Engineer: What does the binder cover on this target, an HTH arsR-type domain-containing protein from Actinomycetota? These are the chains, each numbered from its first residue.
Target: MISAQAQLQAERLSNGLAALAEPHRLLILRQLRRGPRTAGYLSRALGIAPSLASHHLAALVEAGLVTRRRVGSFVCYTAQTVKVRDLHQRLGVLAGATGPASDHAAEAAVDPC
Starting binder, 67 residues: SAEEKENLKEFTSDFQGLVSNFIDELSPEDRAEILAKFEEIKAGDYTAVEVIRKLAPLLQEIVDRLQ

The two are predicted to dock like this:
């Protein structure tokens, strides 16, 4: 018999995995491995529409896998590293899929985060 | 590729370790069945998304067996 707190933690982990069963979300975690990024950076890095990037980021925030904060006039997203830190970072490594050359252009030092 | 497959195997093992406290609470019969499912996922030729889509229901199954 497991405790109610352990049950809740298991349900949170299950919900988090379900939220990550989407290729763009895994690629977002890959991009966030090295630090916070704006939605604009992630949109360009993945080669997807800004609205689609925002949709995925909202889902990741709702699942507790990414946090957002304002830094001046920008919104920065950071991968959440609670009790599954190493697992989430490893998921980013395993994504494997990369956009063509757009990944290089998005890594230019223009991102305010 | 062989590198991707090894990385996915390591990821699945890390996940198994993360939930080992739940697995250890199962009856011996249930525990053996759950462990066999982890081994199938490690041995399979799956993409990263496919592995994740198998692990989420597997965790739910572990939780369901503990209730």

Analyst: Mostly a greasy, helical surface. The target's Leu13, Leu17, Ala18, Leu20, Leu26, Leu87 and Leu94 offer nonpolar side chains, while its Gln9, Gln89 and Arg90 add polar groups and positive charge. Gly96 and Ala97 lie at one end, and the loop residues Met1 and Ile2 also take part. Both the structures and the verdicts here are computed: a structure prediction model's interface score labels each mutation, and no assay is involved.

Engineer: The first mutation is Ala56Leu, in the binder's helix 3. What does Ala56 touch?

Analyst: Nothing that can be read reliably, because the starting design has no trustworthy placement on the target. Ala56Leu is predicted to be helpful and becomes the current lead. Leu56 sits against the target's Ser14, Leu17 and Ala18, probably because its larger nonpolar side chain suits this mostly greasy patch.

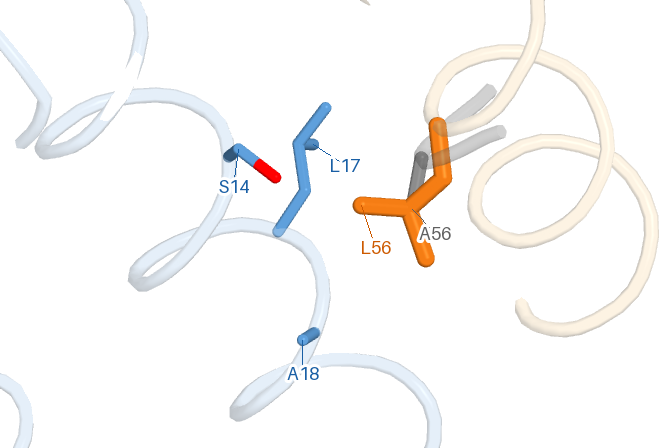
Close-up of Ala56Leu, with the old side chain in gray, the new one in orange and the target's Ser14, Leu17 and Ala18 in blue. The close-ups each come from a single predicted structure, whose polar contacts are dashed; the text counts only contacts that most of the models share.

Engineer: Next is Gln67Asn, in the loop that ends the binder. Gln67 only grazes the target's Met1. Does a shorter amide change much?

Analyst: This mutation, too, is predicted to be helpful, and it joins the current lead. Asn67 forms a hydrogen bond with the backbone of the target's Ile2. That new polar contact may account for the gain.

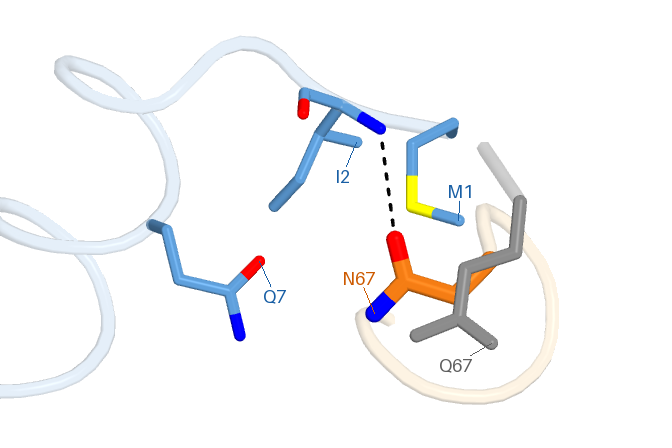
Close-up of Gln67Asn with the target's Met1, Ile2 and Gln7.

Engineer: Now three mutations in helix 1 together: Phe11Pro, Leu18Phe and Glu25Asp. Phe11 rests against the target's Leu87 and Leu94, Leu18 against Leu87, and Glu25 lightly meets Ile2.

Analyst: The set is predicted to be very harmful, so the lead stays. The model no longer places the binder with confidence, leaving no new contacts to interpret. Proline fits poorly within a helix and is a plausible contributor, but the three effects can't be separated.

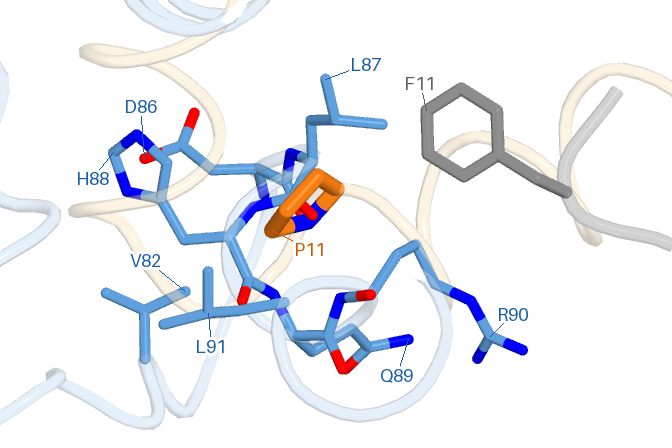
Close-up of Phe11Pro, the variant laid onto the earlier design's pose, with the target's Val82, Asp86, Leu87, His88, Gln89, Arg90 and Leu91.

Engineer: What about Phe22Leu alone? Phe22, in helix 1, lies against the target's Ala6, Gln9 and Ala10.

Analyst: It is predicted to be harmless, with about the same result, and is not carried forward. Leu22 only brushes Ala6, and Asn67 loses its hydrogen bond. Elsewhere, the binder's Phe15, Arg53 and Leu59 gain contacts with the target's Leu13, Ala21 and Ala10 respectively, which may offset those losses.

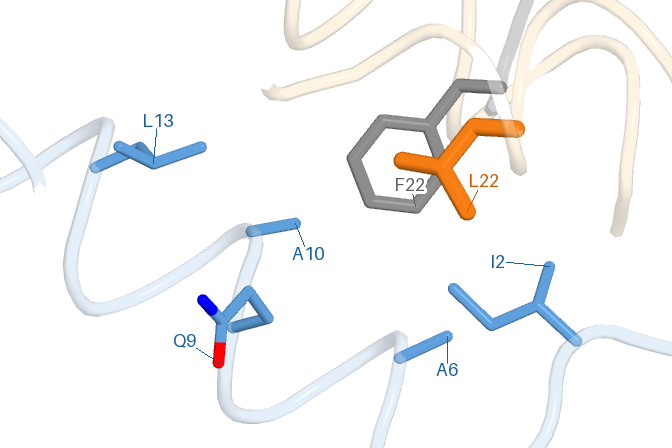
Close-up of Phe22Leu with the target's Ile2, Ala6, Gln9, Ala10 and Leu13.

Engineer: Back to position 56 with Leu56Met. In the lead, Leu56 touches the target's Ser14, Leu17 and Ala18.

Analyst: That swap is predicted to be harmful, and the lead keeps Leu56. Met56 still meets Leu17 and Ala18 but not Ser14. The binder's Ala48 and Val49 pick up contacts with Leu94 and Ala21, evidently without compensating. Methionine's more flexible side chain may suit the spot less well.

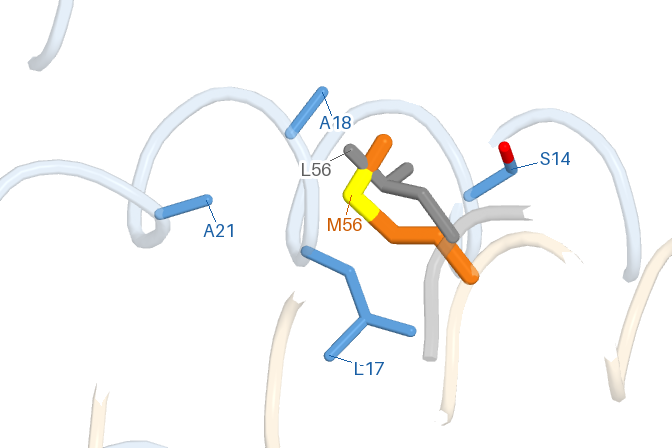
Close-up of Leu56Met with the target's Ser14, Leu17, Ala18 and Ala21.

Engineer: Another helix 1 set: Glu4Met, Leu18Glu and Phe22Leu. Glu4 barely reaches the target's Ala97, Leu18 rests against Leu87, and Phe22 covers Ala6, Gln9 and Ala10.

Analyst: Together they are predicted to be helpful, and all three enter the current lead. Met4 now sits against Ala97 and Gly99. Glu18 forms a salt bridge with Arg90, a hydrogen bond to Gln89 and a backbone hydrogen bond to Gln9, and also lies against Arg85. Leu22 touches Ala6 and Gln9 only lightly. Nearby, Asn7 hydrogen-bonds with the backbone of Gly96, Leu8 reaches Ala97 and Glu10 reaches Val93. Negative charge beside Arg90 is a likely benefit, though the gain belongs to the set.

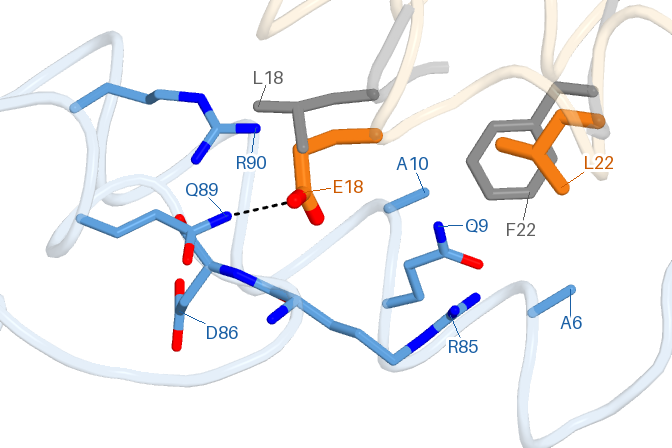
Close-up of Leu18Glu and Phe22Leu with the target's Ala6, Gln9, Ala10, Arg85, Asp86, Gln89 and Arg90.

Engineer: From that lead, consider Asn7Trp, Asn21Gln and Leu22Met. Asn7 bonds to the backbone of the target's Gly96 and touches Ala97; Asn21 hydrogen-bonds to Gln9; Leu22 grazes Ala6 and Gln9.

Analyst: The combination is predicted to be very harmful and is dropped. The whole pose shifts. Trp7 meets Leu91 instead, Gln21 has no lasting target contact, and Met22 gains fuller contact with Ala6, Gln9 and Ala10. Met4, Leu8 and Glu10 lose their contacts with Ala97 and Val93. Tryptophan's bulk may be hard to fit at position 7, but the set doesn't prove it.

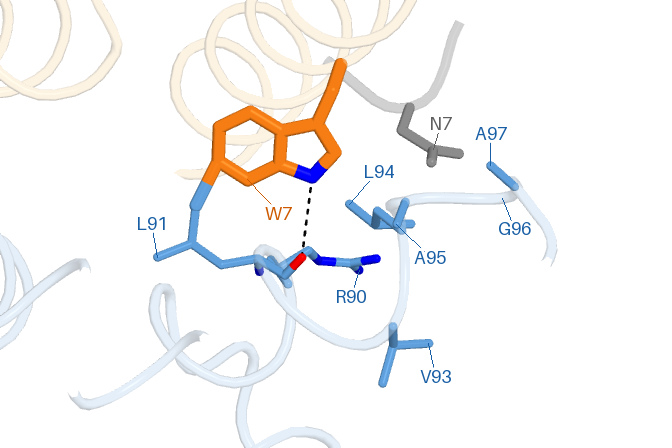
Close-up of Asn7Trp with the target's Arg90, Leu91, Val93, Leu94, Ala95, Gly96 and Ala97.

Engineer: How do Asp14Glu, Arg53Leu and Leu56Met fare together? Asp14 has a salt bridge with the target's Arg90, Arg53 bonds to the backbone of Ala21, and Leu56 covers Ser14, Leu17 and Ala18.

Analyst: They are predicted to be very harmful, and the lead is unchanged. Glu14 keeps the salt bridge. Leu53 touches Ala21 but cannot make a side-chain hydrogen bond, and Met56 again misses Ser14. Asn7 also loses its bond to Gly96. The lost polar contacts probably matter, but the blame can't be divided.

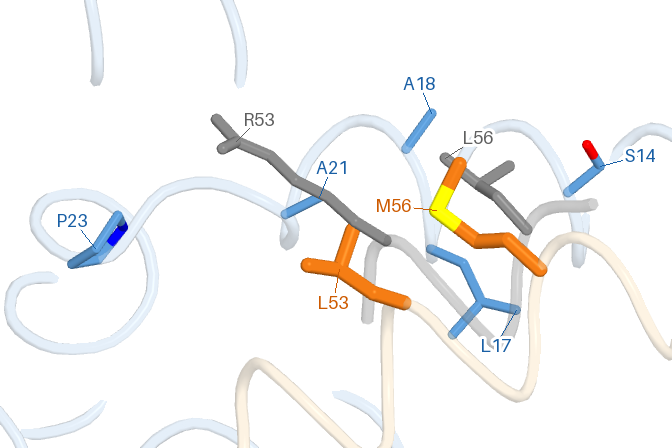
Close-up of Leu56Met and Arg53Leu with the target's Ser14, Leu17, Ala18, Ala21 and Pro23.

Engineer: Three more in helix 3: Ile52Leu, Arg53Ser and Leu56Ala. Ile52 is buried among the target's Leu17, Leu20, Ala21, Leu26 and Leu94; Arg53 and Leu56 have the contacts just described for the lead.

Analyst: This set is also predicted to be very harmful and is not kept. Leu52 trades Leu17 and Leu94 for Leu91, while Ser53 merely grazes Ala21. Ala56 still touches all three of its neighbors and adds a backbone hydrogen bond to Ser14, so its contact list alone doesn't explain the drop. Less nonpolar bulk at 56 may contribute.

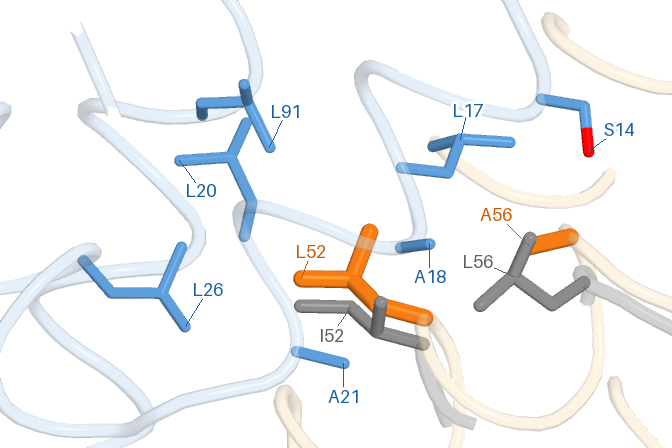
Close-up of Ile52Leu and Leu56Ala with the target's Ser14, Leu17, Ala18, Leu20, Ala21, Leu26 and Leu91.

Engineer: Take Leu59Tyr, a single mutation in helix 3. Leu59 sits against the target's Ala10, Leu13 and Ser14.

Analyst: It is predicted to be very harmful, and Leu59 stays. No dependable placement remains. Tyrosine is bulkier and carries a polar hydroxyl, either of which could disturb this contact.

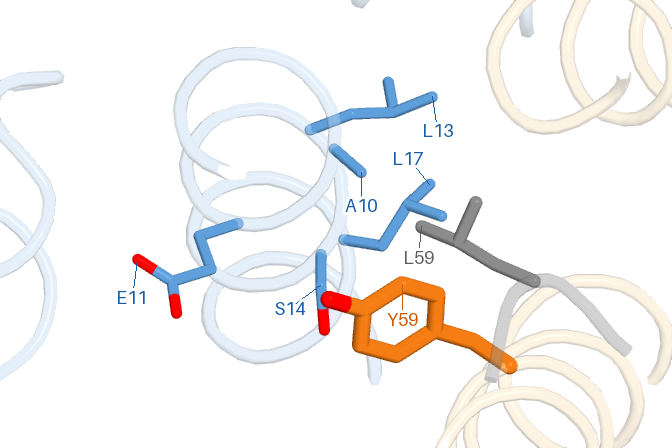
Close-up of Leu59Tyr with the target's Ala10, Glu11, Leu13, Ser14 and Leu17.

Engineer: And Glu18Thr, Leu55Ile and Leu56Phe? Glu18 engages the target's Gln9, Arg85, Gln89 and Arg90; Leu55 skims Leu17; Leu56 covers Ser14, Leu17 and Ala18.

Analyst: As a group they are predicted to be very harmful, so none is adopted. The binder again lacks a reliable pose. Threonine has no charge to pair with Arg90, which may be part of the problem, but the group leaves each share unknown.

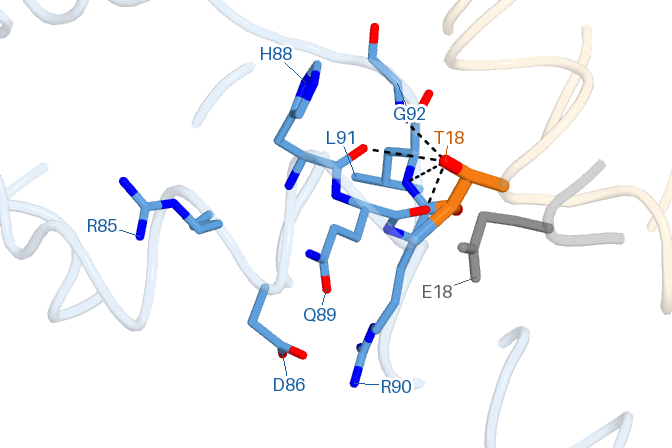
Close-up of Glu18Thr with the target's Arg85, Asp86, His88, Gln89, Arg90, Leu91 and Gly92.

Engineer: Next, Phe11Trp, Asp14Gln and Glu18Gln, all in helix 1. Phe11 lies against the target's Arg90 and Leu94, and both Asp14 and Glu18 form salt bridges with Arg90.

Analyst: That trio is predicted to be harmful and leaves the lead as it was. Trp11 adds contact with Leu87, and Gln14 still hydrogen-bonds to Arg90. Gln18 keeps only its backbone bond to Gln9. Removing two negative charges near Arg90 is a likely cost, though not an isolated one.

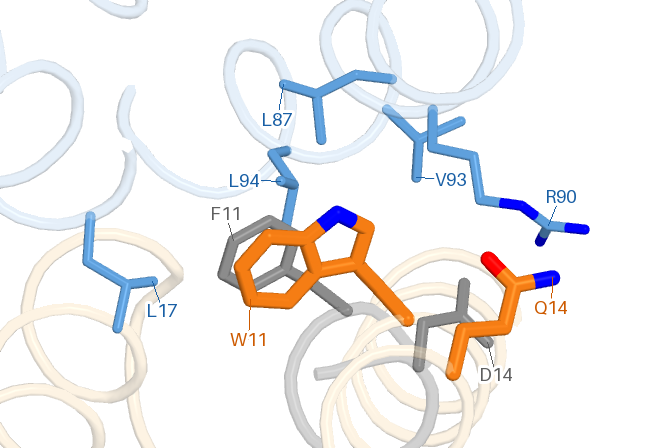
Close-up of Phe11Trp and Asp14Gln with the target's Leu17, Leu87, Arg90, Val93 and Leu94.

Engineer: What does Asn7Tyr do alone, given that Asn7 bonds to the backbone of the target's Gly96 and touches Ala97?

Analyst: The change is predicted to be very harmful, and Asn7 is retained. Tyr7 moves onto Leu94, as do Met4 and Leu8. Glu10 gains a salt bridge with Arg90 but leaves Val93, and Phe11 leaves Leu94. The larger aromatic ring probably doesn't fit where asparagine did.

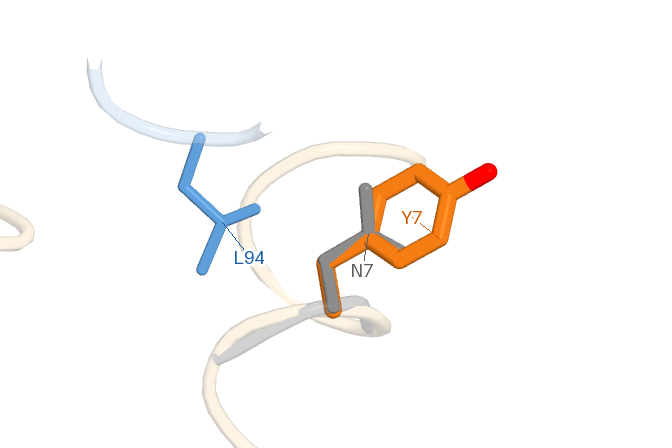
Close-up of Asn7Tyr, the old binder laid onto the new pose, with the target's Leu94.

Engineer: Leu59 again, this time to glutamine: Leu59Gln. The leucine's neighbors are still the target's Ala10, Leu13 and Ser14.

Analyst: Leu59Gln is predicted to be very harmful and is rejected. Confidence in the pose is lost once more. Glutamine puts a polar amide against a largely nonpolar patch, a likely mismatch.

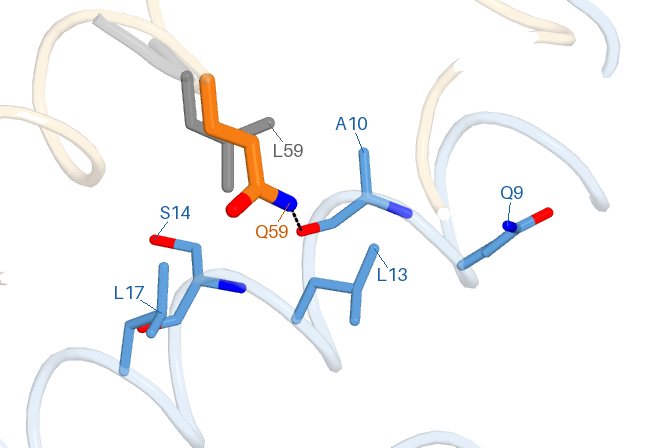
Close-up of Leu59Gln with the target's Gln9, Ala10, Leu13, Ser14 and Leu17.

Engineer: Would a small side chain serve at position 7? Asn7Ala removes the amide that bonds to Gly96.

Analyst: It is predicted to be harmful, though less severely than Asn7Tyr, and the lead stands. Ala7 touches Leu94, and the Gly96 bond is gone. Glu10 gains a salt bridge with Arg90 as Glu18 loses its own. Alanine cannot replace the amide's hydrogen bond, which is the simplest explanation.

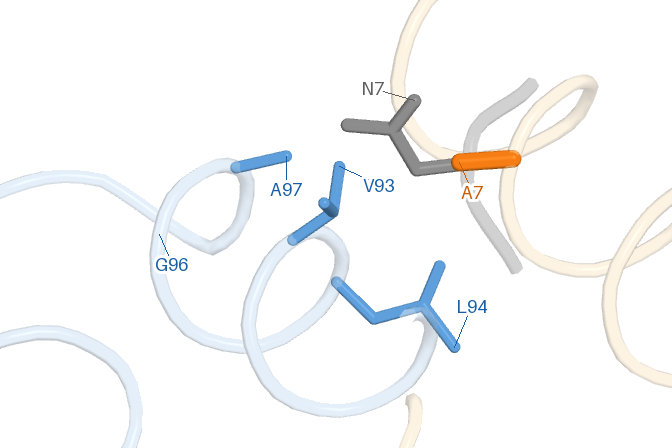
Close-up of Asn7Ala with the target's Val93, Leu94, Gly96 and Ala97.

Engineer: Then Glu10Asp, which keeps the charge but shortens the side chain. Glu10 lies against the target's Val93.

Analyst: This one is predicted to be harmful, and Glu10 remains. Asp10 leaves Val93 and only skims Arg90, while Asn7 and Leu8 lose their contacts with Gly96 and Ala97. The shorter side chain probably reaches less well.

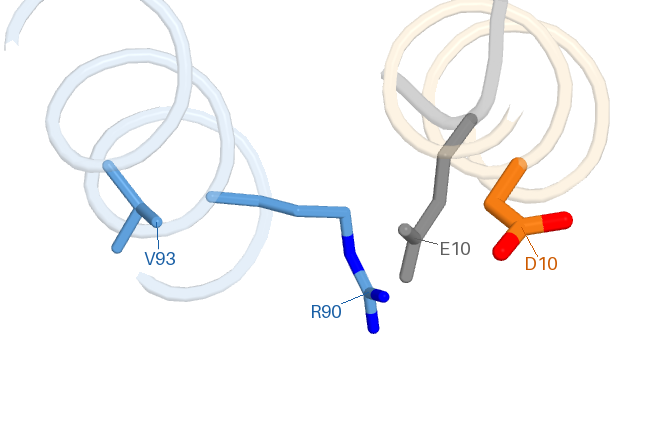
Close-up of Glu10Asp with the target's Arg90 and Val93.

Engineer: Another trio: Asp14Glu, Asn21Asp and Asn67Ser. Asp14 pairs with the target's Arg90, Asn21 hydrogen-bonds to Gln9, and Asn67 now only skims Met1, Ile2 and Gln7.

Analyst: Those three are predicted to be very harmful together, and none is kept. Glu14 preserves the salt bridge and adds Leu87, but Asp21 and Ser67 have no lasting target contact. Asn7 and Leu8 also lose theirs with Gly96 and Ala97. Losing the Asn21 bond may contribute; the contacts don't settle how much.

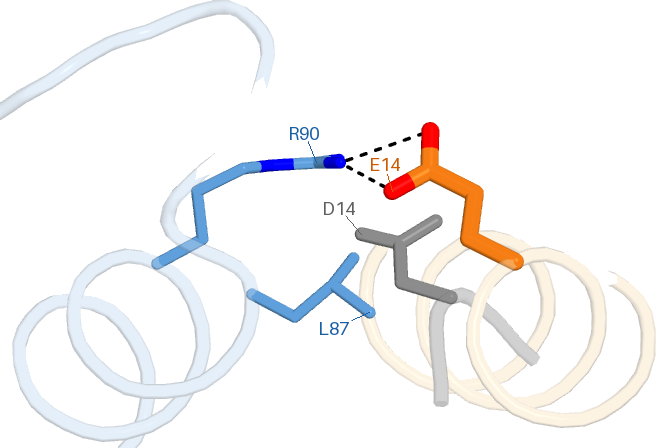
Close-up of Asp14Glu with the target's Leu87 and Arg90.

Engineer: How about Asn7Tyr, Phe15Val and Leu66Trp? Asn7 has its Gly96 and Ala97 contacts, Phe15 rests against the target's Leu13 and Leu17, and Leu66 touches Ile2 and shares a backbone-to-backbone hydrogen bond with Met1.

Analyst: The group is predicted to be very harmful, and the lead is untouched. No reliable pose survives. Asn7Tyr is already very harmful alone in the predictions, so this says little about positions 15 and 66.

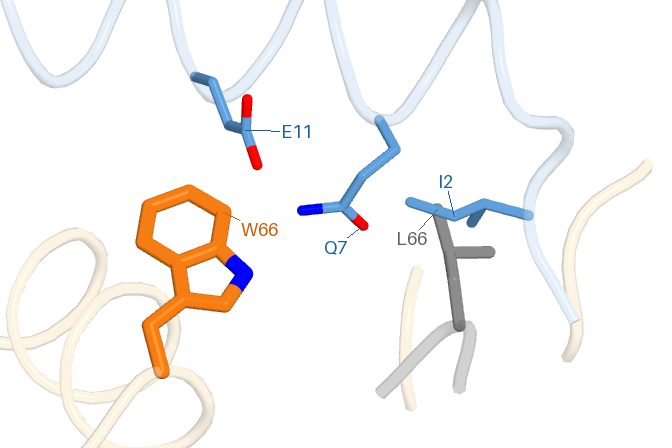
Close-up of Leu66Trp, the variant laid onto the earlier design's pose, with the target's Ile2, Gln7 and Glu11.

Engineer: And Asn21Gly, which removes the side chain that bonds to the target's Gln9?

Analyst: It is predicted to be harmful, so Asn21 stays. Gly21 has no lasting target contact, and the contacts of Asn7 with Gly96, Leu8 with Ala97 and Glu10 with Val93 weaken or vanish. Glycine cannot make the side-chain bond and also tends to loosen a helix.

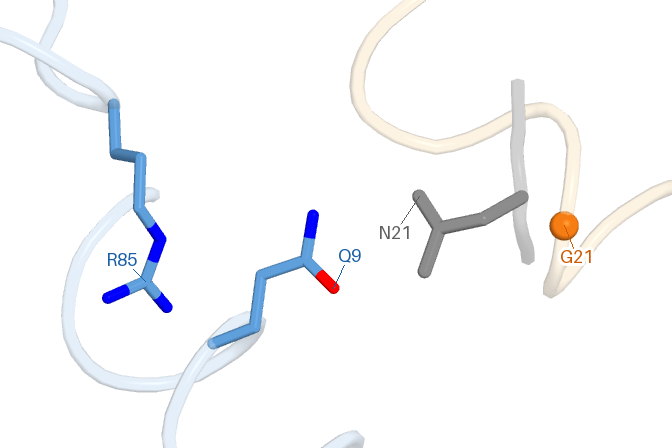
Close-up of Asn21Gly with the target's Gln9 and Arg85.

Engineer: Which design finishes best?

Analyst: The lead carrying Glu4Met, Leu18Glu, Phe22Leu, Ala56Leu and Gln67Asn. It is predicted to be far better than the start, with a confidently modelled interface.
Final binder: SAEMKENLKEFTSDFQGEVSNLIDELSPEDRAEILAKFEEIKAGDYTAVEVIRKLLPLLQEIVDRLN

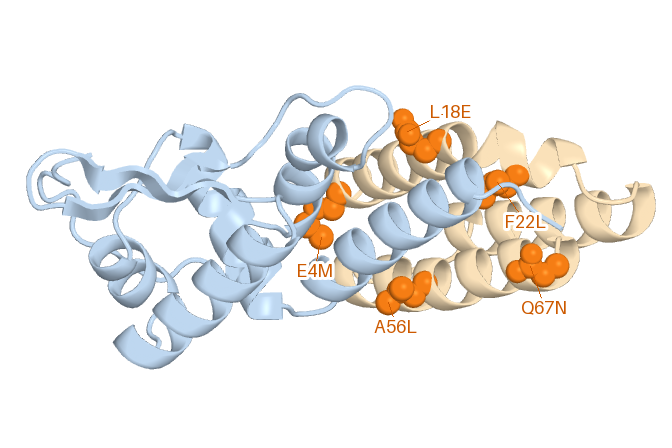
The whole final complex, with the target in pale blue, the binder in pale orange and the side chains that differ from the start as orange spheres.

Engineer: So what does this target want from a binder?

Analyst: The predictions favor a nonpolar helix 3 against the target's greasy patch. Leucine is best among the residues tried at 56, and at 59 both tyrosine and glutamine fail alone. Ile52 fills the neighboring patch, and Arg53 bonds to the backbone of Ala21, but their replacements were only tested in groups.

On helix 1, they favor acids at 14 and 18 facing Arg90, with the caveat that those positions were never tested singly. Position 10 favors glutamate over aspartate. Position 7 favors asparagine: alanine loses the Gly96 bond, and tyrosine costs more. Asn21 also looks worth keeping for its bond to Gln9. Phe11 and Phe15 supply nonpolar contact, though their own contributions aren't isolated. Position 22 appears tolerant, since leucine matches phenylalanine there.

At the chain's end, asparagine at 67 is favored over glutamine, although its hydrogen bond to Ile2 does not persist in the final model. What to avoid, then, is bulk at 7, polar or oversized side chains at 59, and, more tentatively, loss of negative charge near Arg90.